Our target was a nitrogenase-associated protein from Bradyrhizobium, possibly just one domain of it, with this sequence: MATIIFYQKPGCATNARQIQALKSAGHNVIAQDILKKPWDAEELRGFFGNMPVGSWFNRAAPRIKSGEVNPDTIDAASALALMVGDPLLIRRPLIDVDGARCAGLDHEPVLSLLGRKTQDDLEGCLHEANRTRCPQM

The starting binder was a nanobody, numbered here straight along the chain rather than by an antibody scheme: QVQLAETGGGLVQPGGARTLSCAASESIEDFYNMGWYRQAPGKPRELVAEITSDGRTKYGDSLKGRFTISRDNAANTVNLQMNNLAPEDTALYYCNADLETFFGEYNYWGQGTQVTVSS

Co-folded model of the target and the binder:
Amino acid sequence: MATIIFYQKPGCATNARQIQALKSAGHNVIAQDILKKPWDAEELRGFFGNMPVGSWFNRAAPRIKSGEVNPDTIDAASALALMVGDPLLIRRPLIDVDGARCAGLDHEPVLSLLGRKTQDDLEGCLHEANRTRCPQM
Amino acid sequence: QVQLAETGGGLVQPGGARTLSCAASESIEDFYNMGWYRQAPGKPRELVAEITSDGRTKYGDSLKGRFTISRDNAANTVNLQMNNLAPEDTALYYCNADLETFFGEYNYWGQGTQVTVSS
């Protein structure tokens, strides 16, 4: 059992299912609104670790699709400044596991917290042949 | 990772019509929201049309009903029917795919196909 602070976009079906998967695995999940949190750059930086800057972004965001923001060429300081001013640009979810911060569920320490059966089911769903079985909504 | 290939571009007369096609390297039937964007030289890339996995559509504000997006899940393609083309429609047209999975959201672009409307 871990205490997990989960920074989500309220109304996002994917985030809701991720939260339920962690709760079903026996963890204490505290959901927070990523868009309403008053982020600062140093705090936000701690979630990304050694990830490339381009992977810090929600690439579906309109400012990225328009080319106004280019995740593949922007430097880290500029990326963080943009995200502090516009949290929609932040990759979701951001997760704090007992003080250890990360981004996304496809990396440790969060991936192990989902439990073996859940991991196997979800990894199978990500395989092209099994996409129709993947939970959506 | 999906790969997207646009076809159907080329030179077209003003008032003409053209269909662009985007072929995906894997099934787009579920979980993919697809779209077309365009970029004219010196201008930002703009939304042309989007279609969700369940078929809901949205169009860019400047298109005035001249463009129609559709998806053919059996062919793994997304098509853009463009009617009454004008010189201001000259642009590089990009296919875009948003894949929403349990582990995250992924976005993919094609290389683009050029549409040129000339007098």

The site had two sides. On one, the target's Q18, A21, L105, L111, L114 and L122 made a largely hydrophobic surface, where the binder's CDR3 placed F102 and F103. On the other, the target's K65 met the binder's N96, D98, Y37 and W109. Nearby, the binder's E105 paired with target R92, and CDR1 rested against target T132. Every structure and outcome you will hear about was computed, not measured.

In the first trial, grafting F102G/G104D onto the starting design greatly loosened its predicted grip. The binder's F102 had lain against the target's Q18, A21 and three leucines, while G104 only grazed Q18. The variant had no reliable pose. Glycine removes the whole aromatic ring, a plausible cause, though the new aspartate may have contributed.

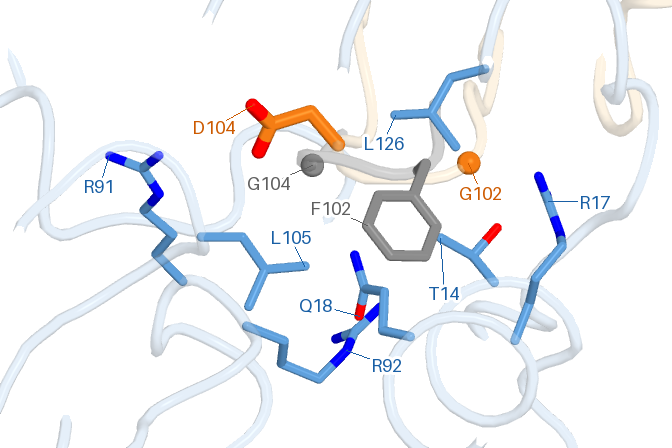
F102G/G104D near target Q18, R91 and L105, with old side chains in gray, new ones in orange and target residues in blue. These views use one predicted model apiece and draw its polar contacts as dashes; a bond that most other predictions lack is treated as absent in the text.

Once E26N/F103W was introduced in trial two, the nanobody became a tighter binder in the model. Tryptophan kept the phenylalanine's contacts with target L105, D106, L111, L122 and L126, and added L114. In CDR1, N26 settled against target T132, where the glutamate had made no lasting contact, and the binder's L99 reached T132 too. The larger ring probably filled the hydrophobic surface better, but either substitution could have helped. This became the current lead.

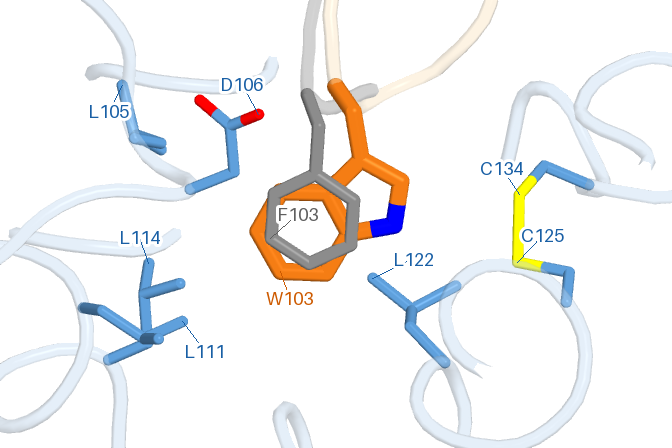
F103W among target L105, D106, L111, L114 and L122.

For the D30N/D98H variant in trial three, predicted affinity declined sharply, and no dependable pose emerged. The binder's D30 had only brushed target T132, but D98 had formed a salt bridge with target K65. Histidine cannot supply that negative charge, so I would suspect position 98 first.

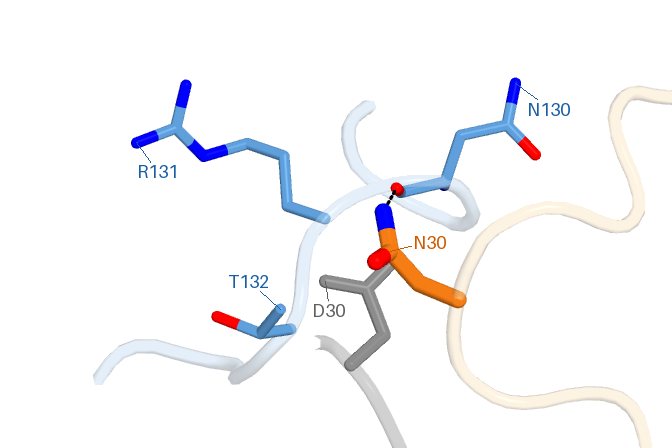
D30N beside target N130, R131 and T132.

Against the current lead, trial four's L99I/N107E was predicted to give a poorer binder. Isoleucine, which branches closer to the backbone, lost the leucine's contact with target T132. E107 kept the asparagine's contact with target R59 and added K65, yet formed no salt bridge with either. The pose moved and the binder's W103 left target L122 and L126, a loss that new contacts elsewhere apparently did not repay.

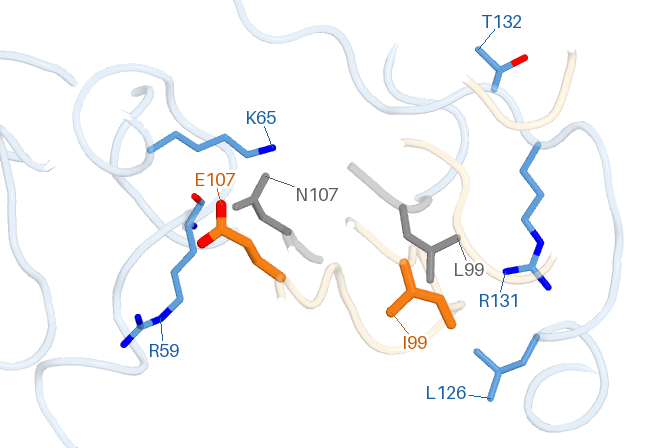
L99I/N107E with target R59, K65, R131 and T132.

The modelled grip of the E50D/F102M variant loosened in trial five. Methionine preserved the backbone hydrogen bond to target Q18 and lay against R17 and Q18, but gave up A21 and the leucines as the pose shifted. A flexible chain seemed a poor stand-in for a flat ring. In CDR2, the shorter D50 also lost the glutamate's faint contact with target K65.

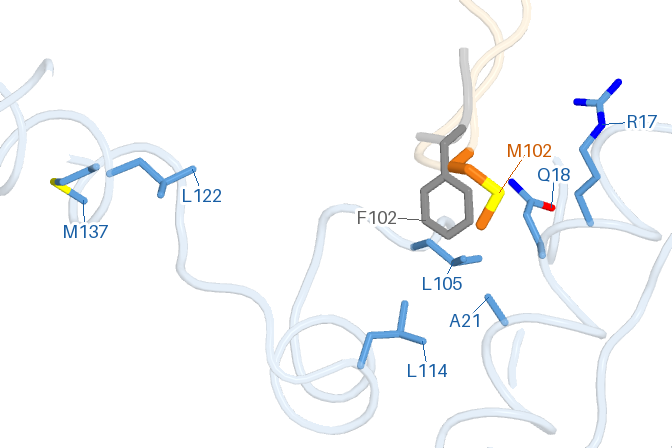
F102M near target R17, Q18, A21 and L105.

Trial six, E100N/G104R, came out tighter than the current lead in the prediction. The contacts do not explain why. N100 lost the glutamate's hydrogen bond to target T14, and R104, replacing a glycine that grazed target Q18, sat near the like-charged target R91. The binder also shifted, taking its L99 off target T132 and its W103 off target L126. Both substitutions were carried forward into the new lead.

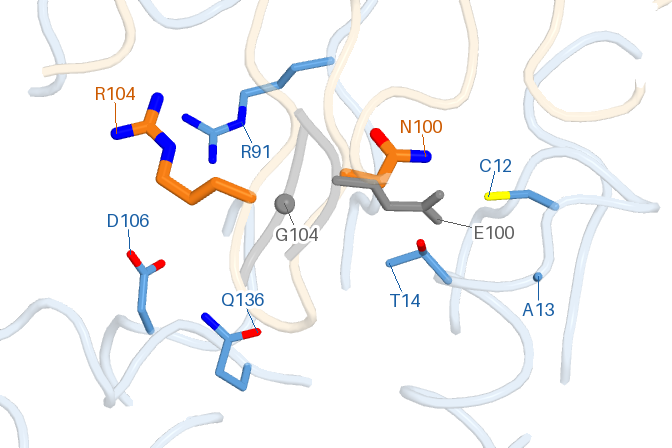
E100N/G104R near target T14, R91 and D106.

Grafting N33L/F102V onto that lead in trial seven weakened its predicted hold. Position 33, in CDR1, just skimmed target K65 before and after. Valine kept the backbone bond to target Q18, but traded the ring's packing on R17, Q18, A21 and L105 for L122 and L126. It was probably too small to cover the same surface.

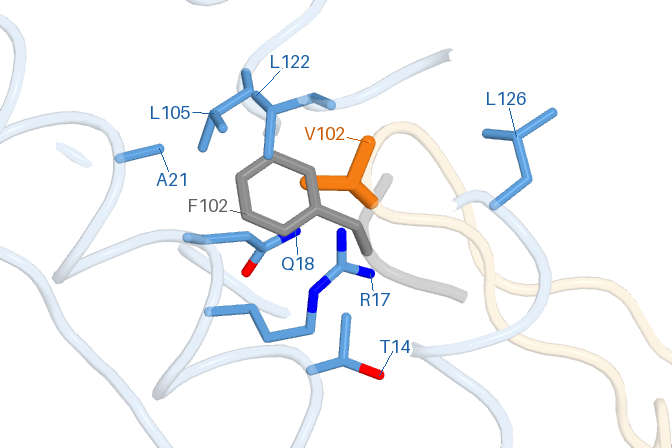
F102V with target Q18, A21, L122 and L126.

With N96R/R104L in trial eight, the nanobody became a far weaker binder by prediction, with no trustworthy pose. The binder's N96 had hydrogen-bonded to target K65, and arginine would bring bulk and positive charge up against that lysine. Leucine at 104 removed the like-charge pairing with target R91, but any benefit was hidden in the combination.

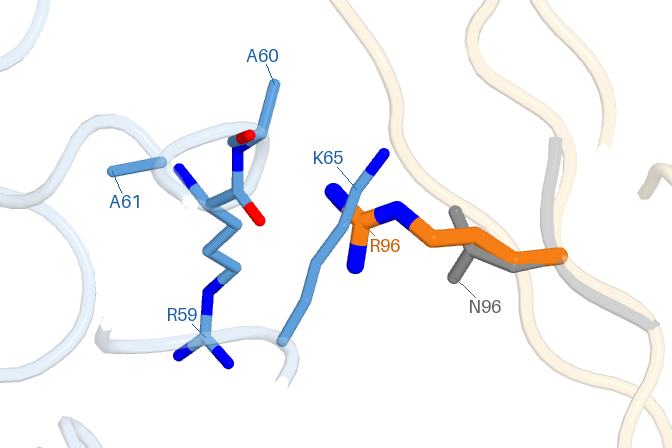
N96R, laid onto the earlier design's pose, near target R59, A60 and K65.

For N96L/F102L, trial nine, computed affinity fell. L96 still leaned on target K65 but could not hydrogen-bond to it. L102 retained target R17, Q18 and A21 while losing L105. In the shifted pose, the binder's E50 and R104 gained salt bridges to target K65 and E123, respectively, and its E105 lost the one to target R92. More salt bridges did not make a better design here.

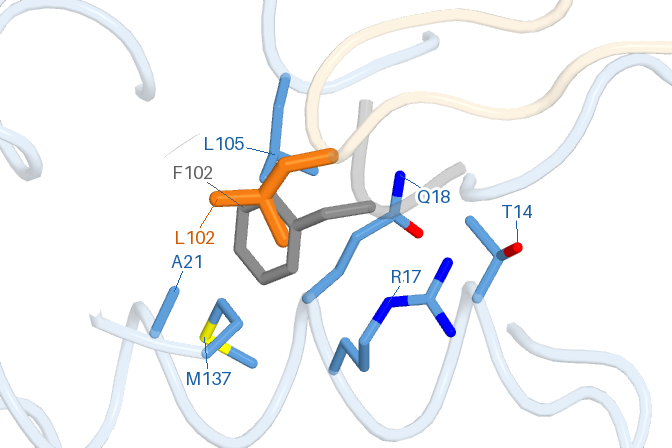
F102L near target R17, Q18, A21 and L105.

Trial ten's N96P/F102L was predicted to leave the binder much poorer than the current lead, and the model could not place it with confidence. It differed from the previous variant only at 96, so proline was more damaging there than leucine. Besides offering no hydrogen bond to target K65, it may have distorted the backbone at the base of CDR3.

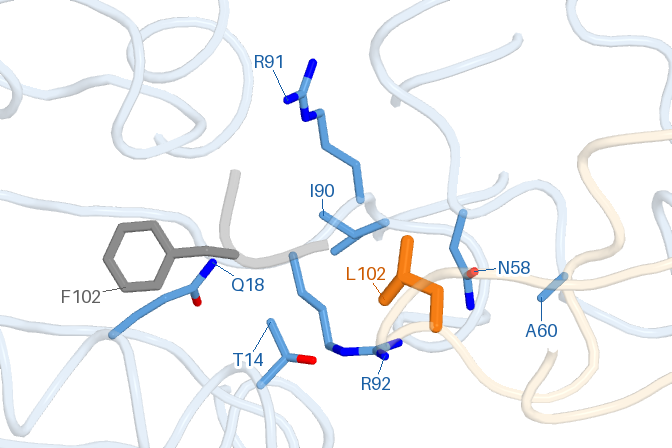
F102L, laid onto the earlier design's pose, with target T14, Q18, R91 and R92.

The predicted grip of the F102V/R104Y variant loosened greatly in trial eleven. Valine kept the backbone bond to target Q18 but packed only against L122. Y104 escaped the like charge of target R91 without finding a steady partner. The binder's E50 gained a salt bridge to target K65 and its N100 touched target T14, apparently too little to offset the missing ring.

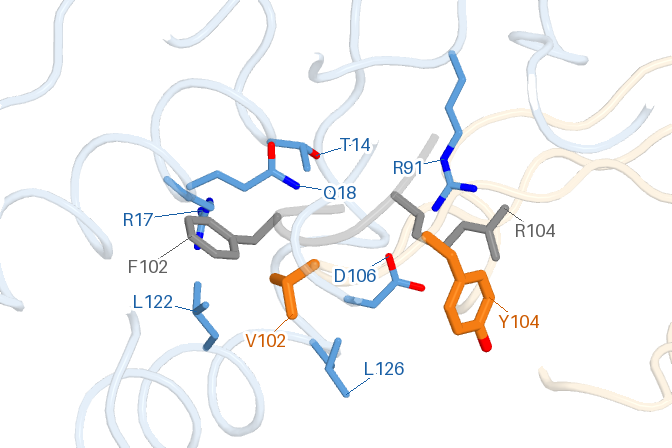
F102V/R104Y near target Q18, R91, D106 and L122.

In trial twelve, T101L/W103K was computed to be far looser than the current lead and yielded no credible pose. The binder's T101 had only glanced off target T14, whereas W103 had spread across target L105, D106, L111, L114 and L122. Putting a charged lysine among those leucines was likely costly, although the leucine at 101 cannot be cleared.

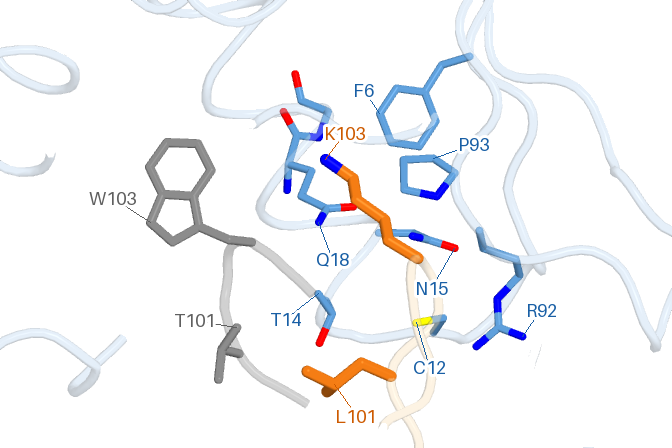
T101L/W103K, laid onto the earlier design's pose, near target T14, Q18 and R92.

Adding N96Q/F102R in trial thirteen greatly reduced the modelled grip. Glutamine preserved both the hydrogen bond and the packing with target K65. Arginine held the backbone bond to target Q18 but abandoned the ring's packing and paired with target E128. The pose shifted, pulling the binder's W103 off target D106 and L111 and its E105 off target R92. That points toward position 102, without isolating it.

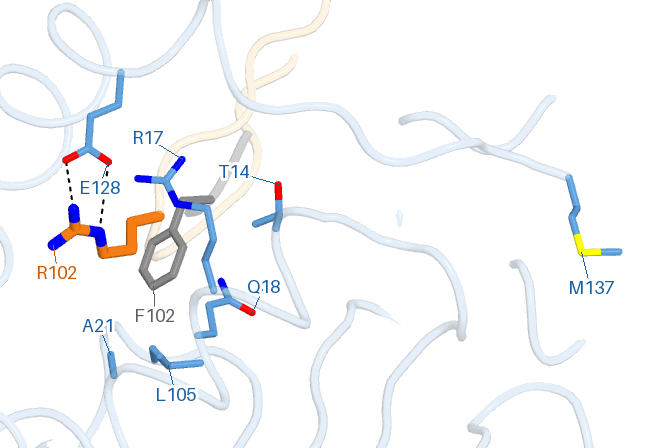
F102R with target Q18, A21, L105 and E128.

Once F102N/N107L went in for trial fourteen, the nanobody became a much weaker predicted binder, with no settled pose. A small polar residue replaced the ring lying on target A21 and L105, and a hydrophobic one replaced the asparagine against target R59. Both look like mismatches with their surroundings.

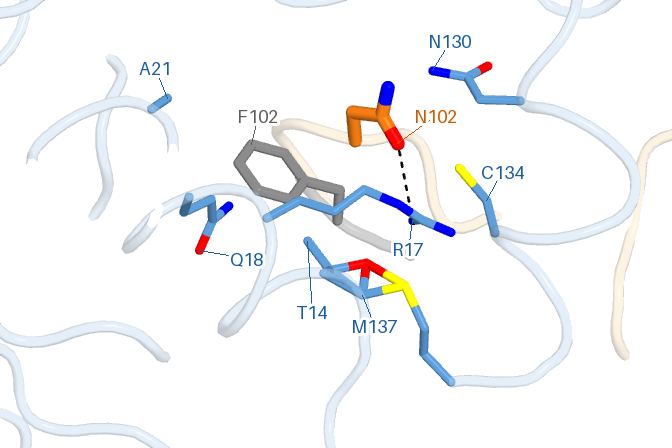
F102N near target R17, Q18 and A21.

For F102Y/E105R in trial fifteen, predicted affinity dropped steeply, and the pose was again unresolved. The binder's E105 had formed a salt bridge with target R92, so arginine would turn attraction into repulsion. Tyrosine added a hydroxyl to the ring beside target A21 and L105, and this pair could not separate the two effects.

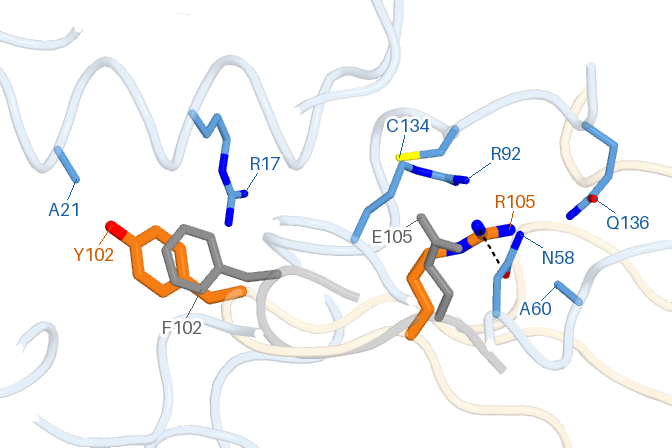
F102Y/E105R with target R17, A21 and R92.

Against the current lead, trial sixteen's N96R/T101L was predicted to bind far more poorly, with no convincing pose. Arginine again replaced the hydrogen-bond partner of target K65, and leucine again replaced the threonine near target T14. Charge repulsion at 96 is the simpler explanation, but neither substitution was tried alone.

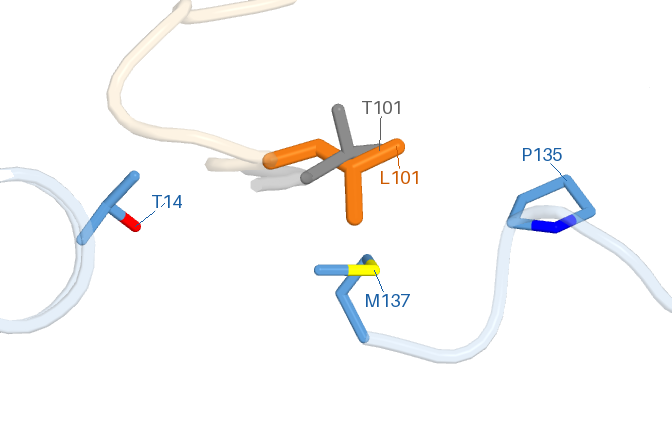
T101L, laid onto the earlier design's pose, near target T14, P135 and M137.

The modelled grip of the D30S/E105D variant tightened in trial seventeen. S30 packed against target T132, where the aspartate had no steady contact. D105, shorter than glutamate, lost the salt bridge and only brushed target R92. But the binder shifted, bringing its T101 onto target C134, its W103 onto target C125 and its R104 onto target D106. That added packing may have outweighed the lost bridge, and this became the current lead.

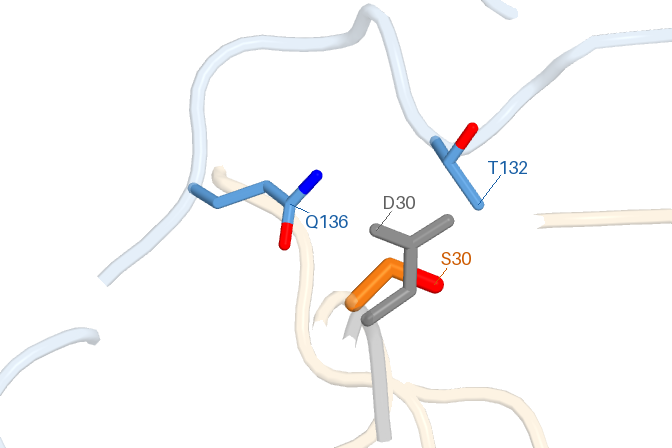
D30S beside target T132 and Q136.

In trial eighteen, F102Y/N107Q was predicted to be far looser than that lead. Tyrosine kept target A21 and the backbone bond to Q18, but lost packing on R17, Q18 and L105. Q107 rested on target R59, which the asparagine had only grazed. As the pose moved, the binder's T101 left target C134 and its W103 left target T118 and C125. The hydroxyl may have been hard to accommodate, though the glutamine could share the blame.

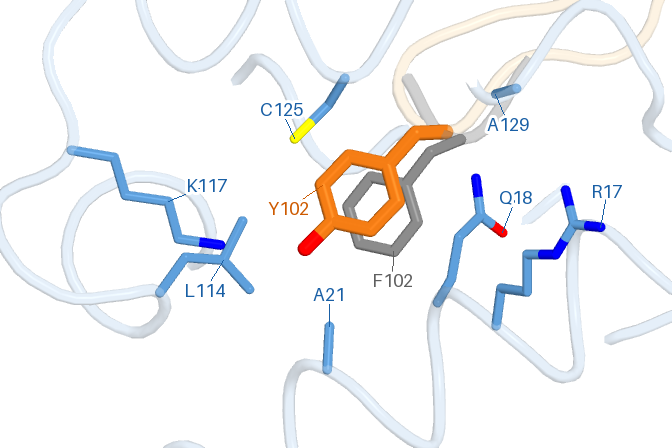
F102Y near target R17, Q18 and A21.

The best design overall was therefore the one from trial seventeen, carrying E26N/D30S/E100N/F103W/G104R/E105D. It had a confidently modelled interface and was predicted to bind far better than the start. Here is its sequence: QVQLAETGGGLVQPGGARTLSCAASNSIESFYNMGWYRQAPGKPRELVAEITSDGRTKYGDSLKGRFTISRDNAANTVNLQMNNLAPEDTALYYCNADLNTFWRDYNYWGQGTQVTVSS

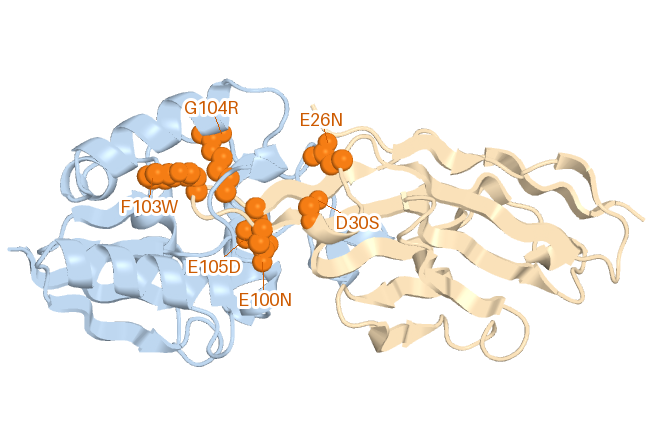
The final complex, with the target in pale blue, the binder in pale orange and side chains that differ from the start as orange spheres.

So what does this target want from a binder? The predictions favor two neighboring aromatic residues in CDR3. Phenylalanine at 102 covered target R17, Q18, A21 and L105, and tryptophan at 103 spanned the leucine-rich surface around target L111, L114 and L122. Every variant that replaced F102 fared worse, even with tyrosine, and even when the backbone bond to Q18 survived.

Around target K65, they favor asparagine at 96 for a hydrogen bond and aspartate at 98 for a salt bridge. The framework's Y37 and W109 packed against that lysine, while the binder's R45 hydrogen-bonded to the target backbone at K65 and S66. In CDR1, the favored design had small, neutral polar residues at 26 and 30 against target T132. Its R104 ended up paired with target D106, and the salt bridge from position 105 to target R92 was dispensable.

The predictions argue against shrinking or charging the aromatic pair, against arginine or proline at 96, and against removing the charge at 98 or reversing it at 105. Because substitutions always came in pairs, most of these preferences are inferences, but broad hydrophobic packing with polar partners for target K65 was a better guide than extra salt bridges.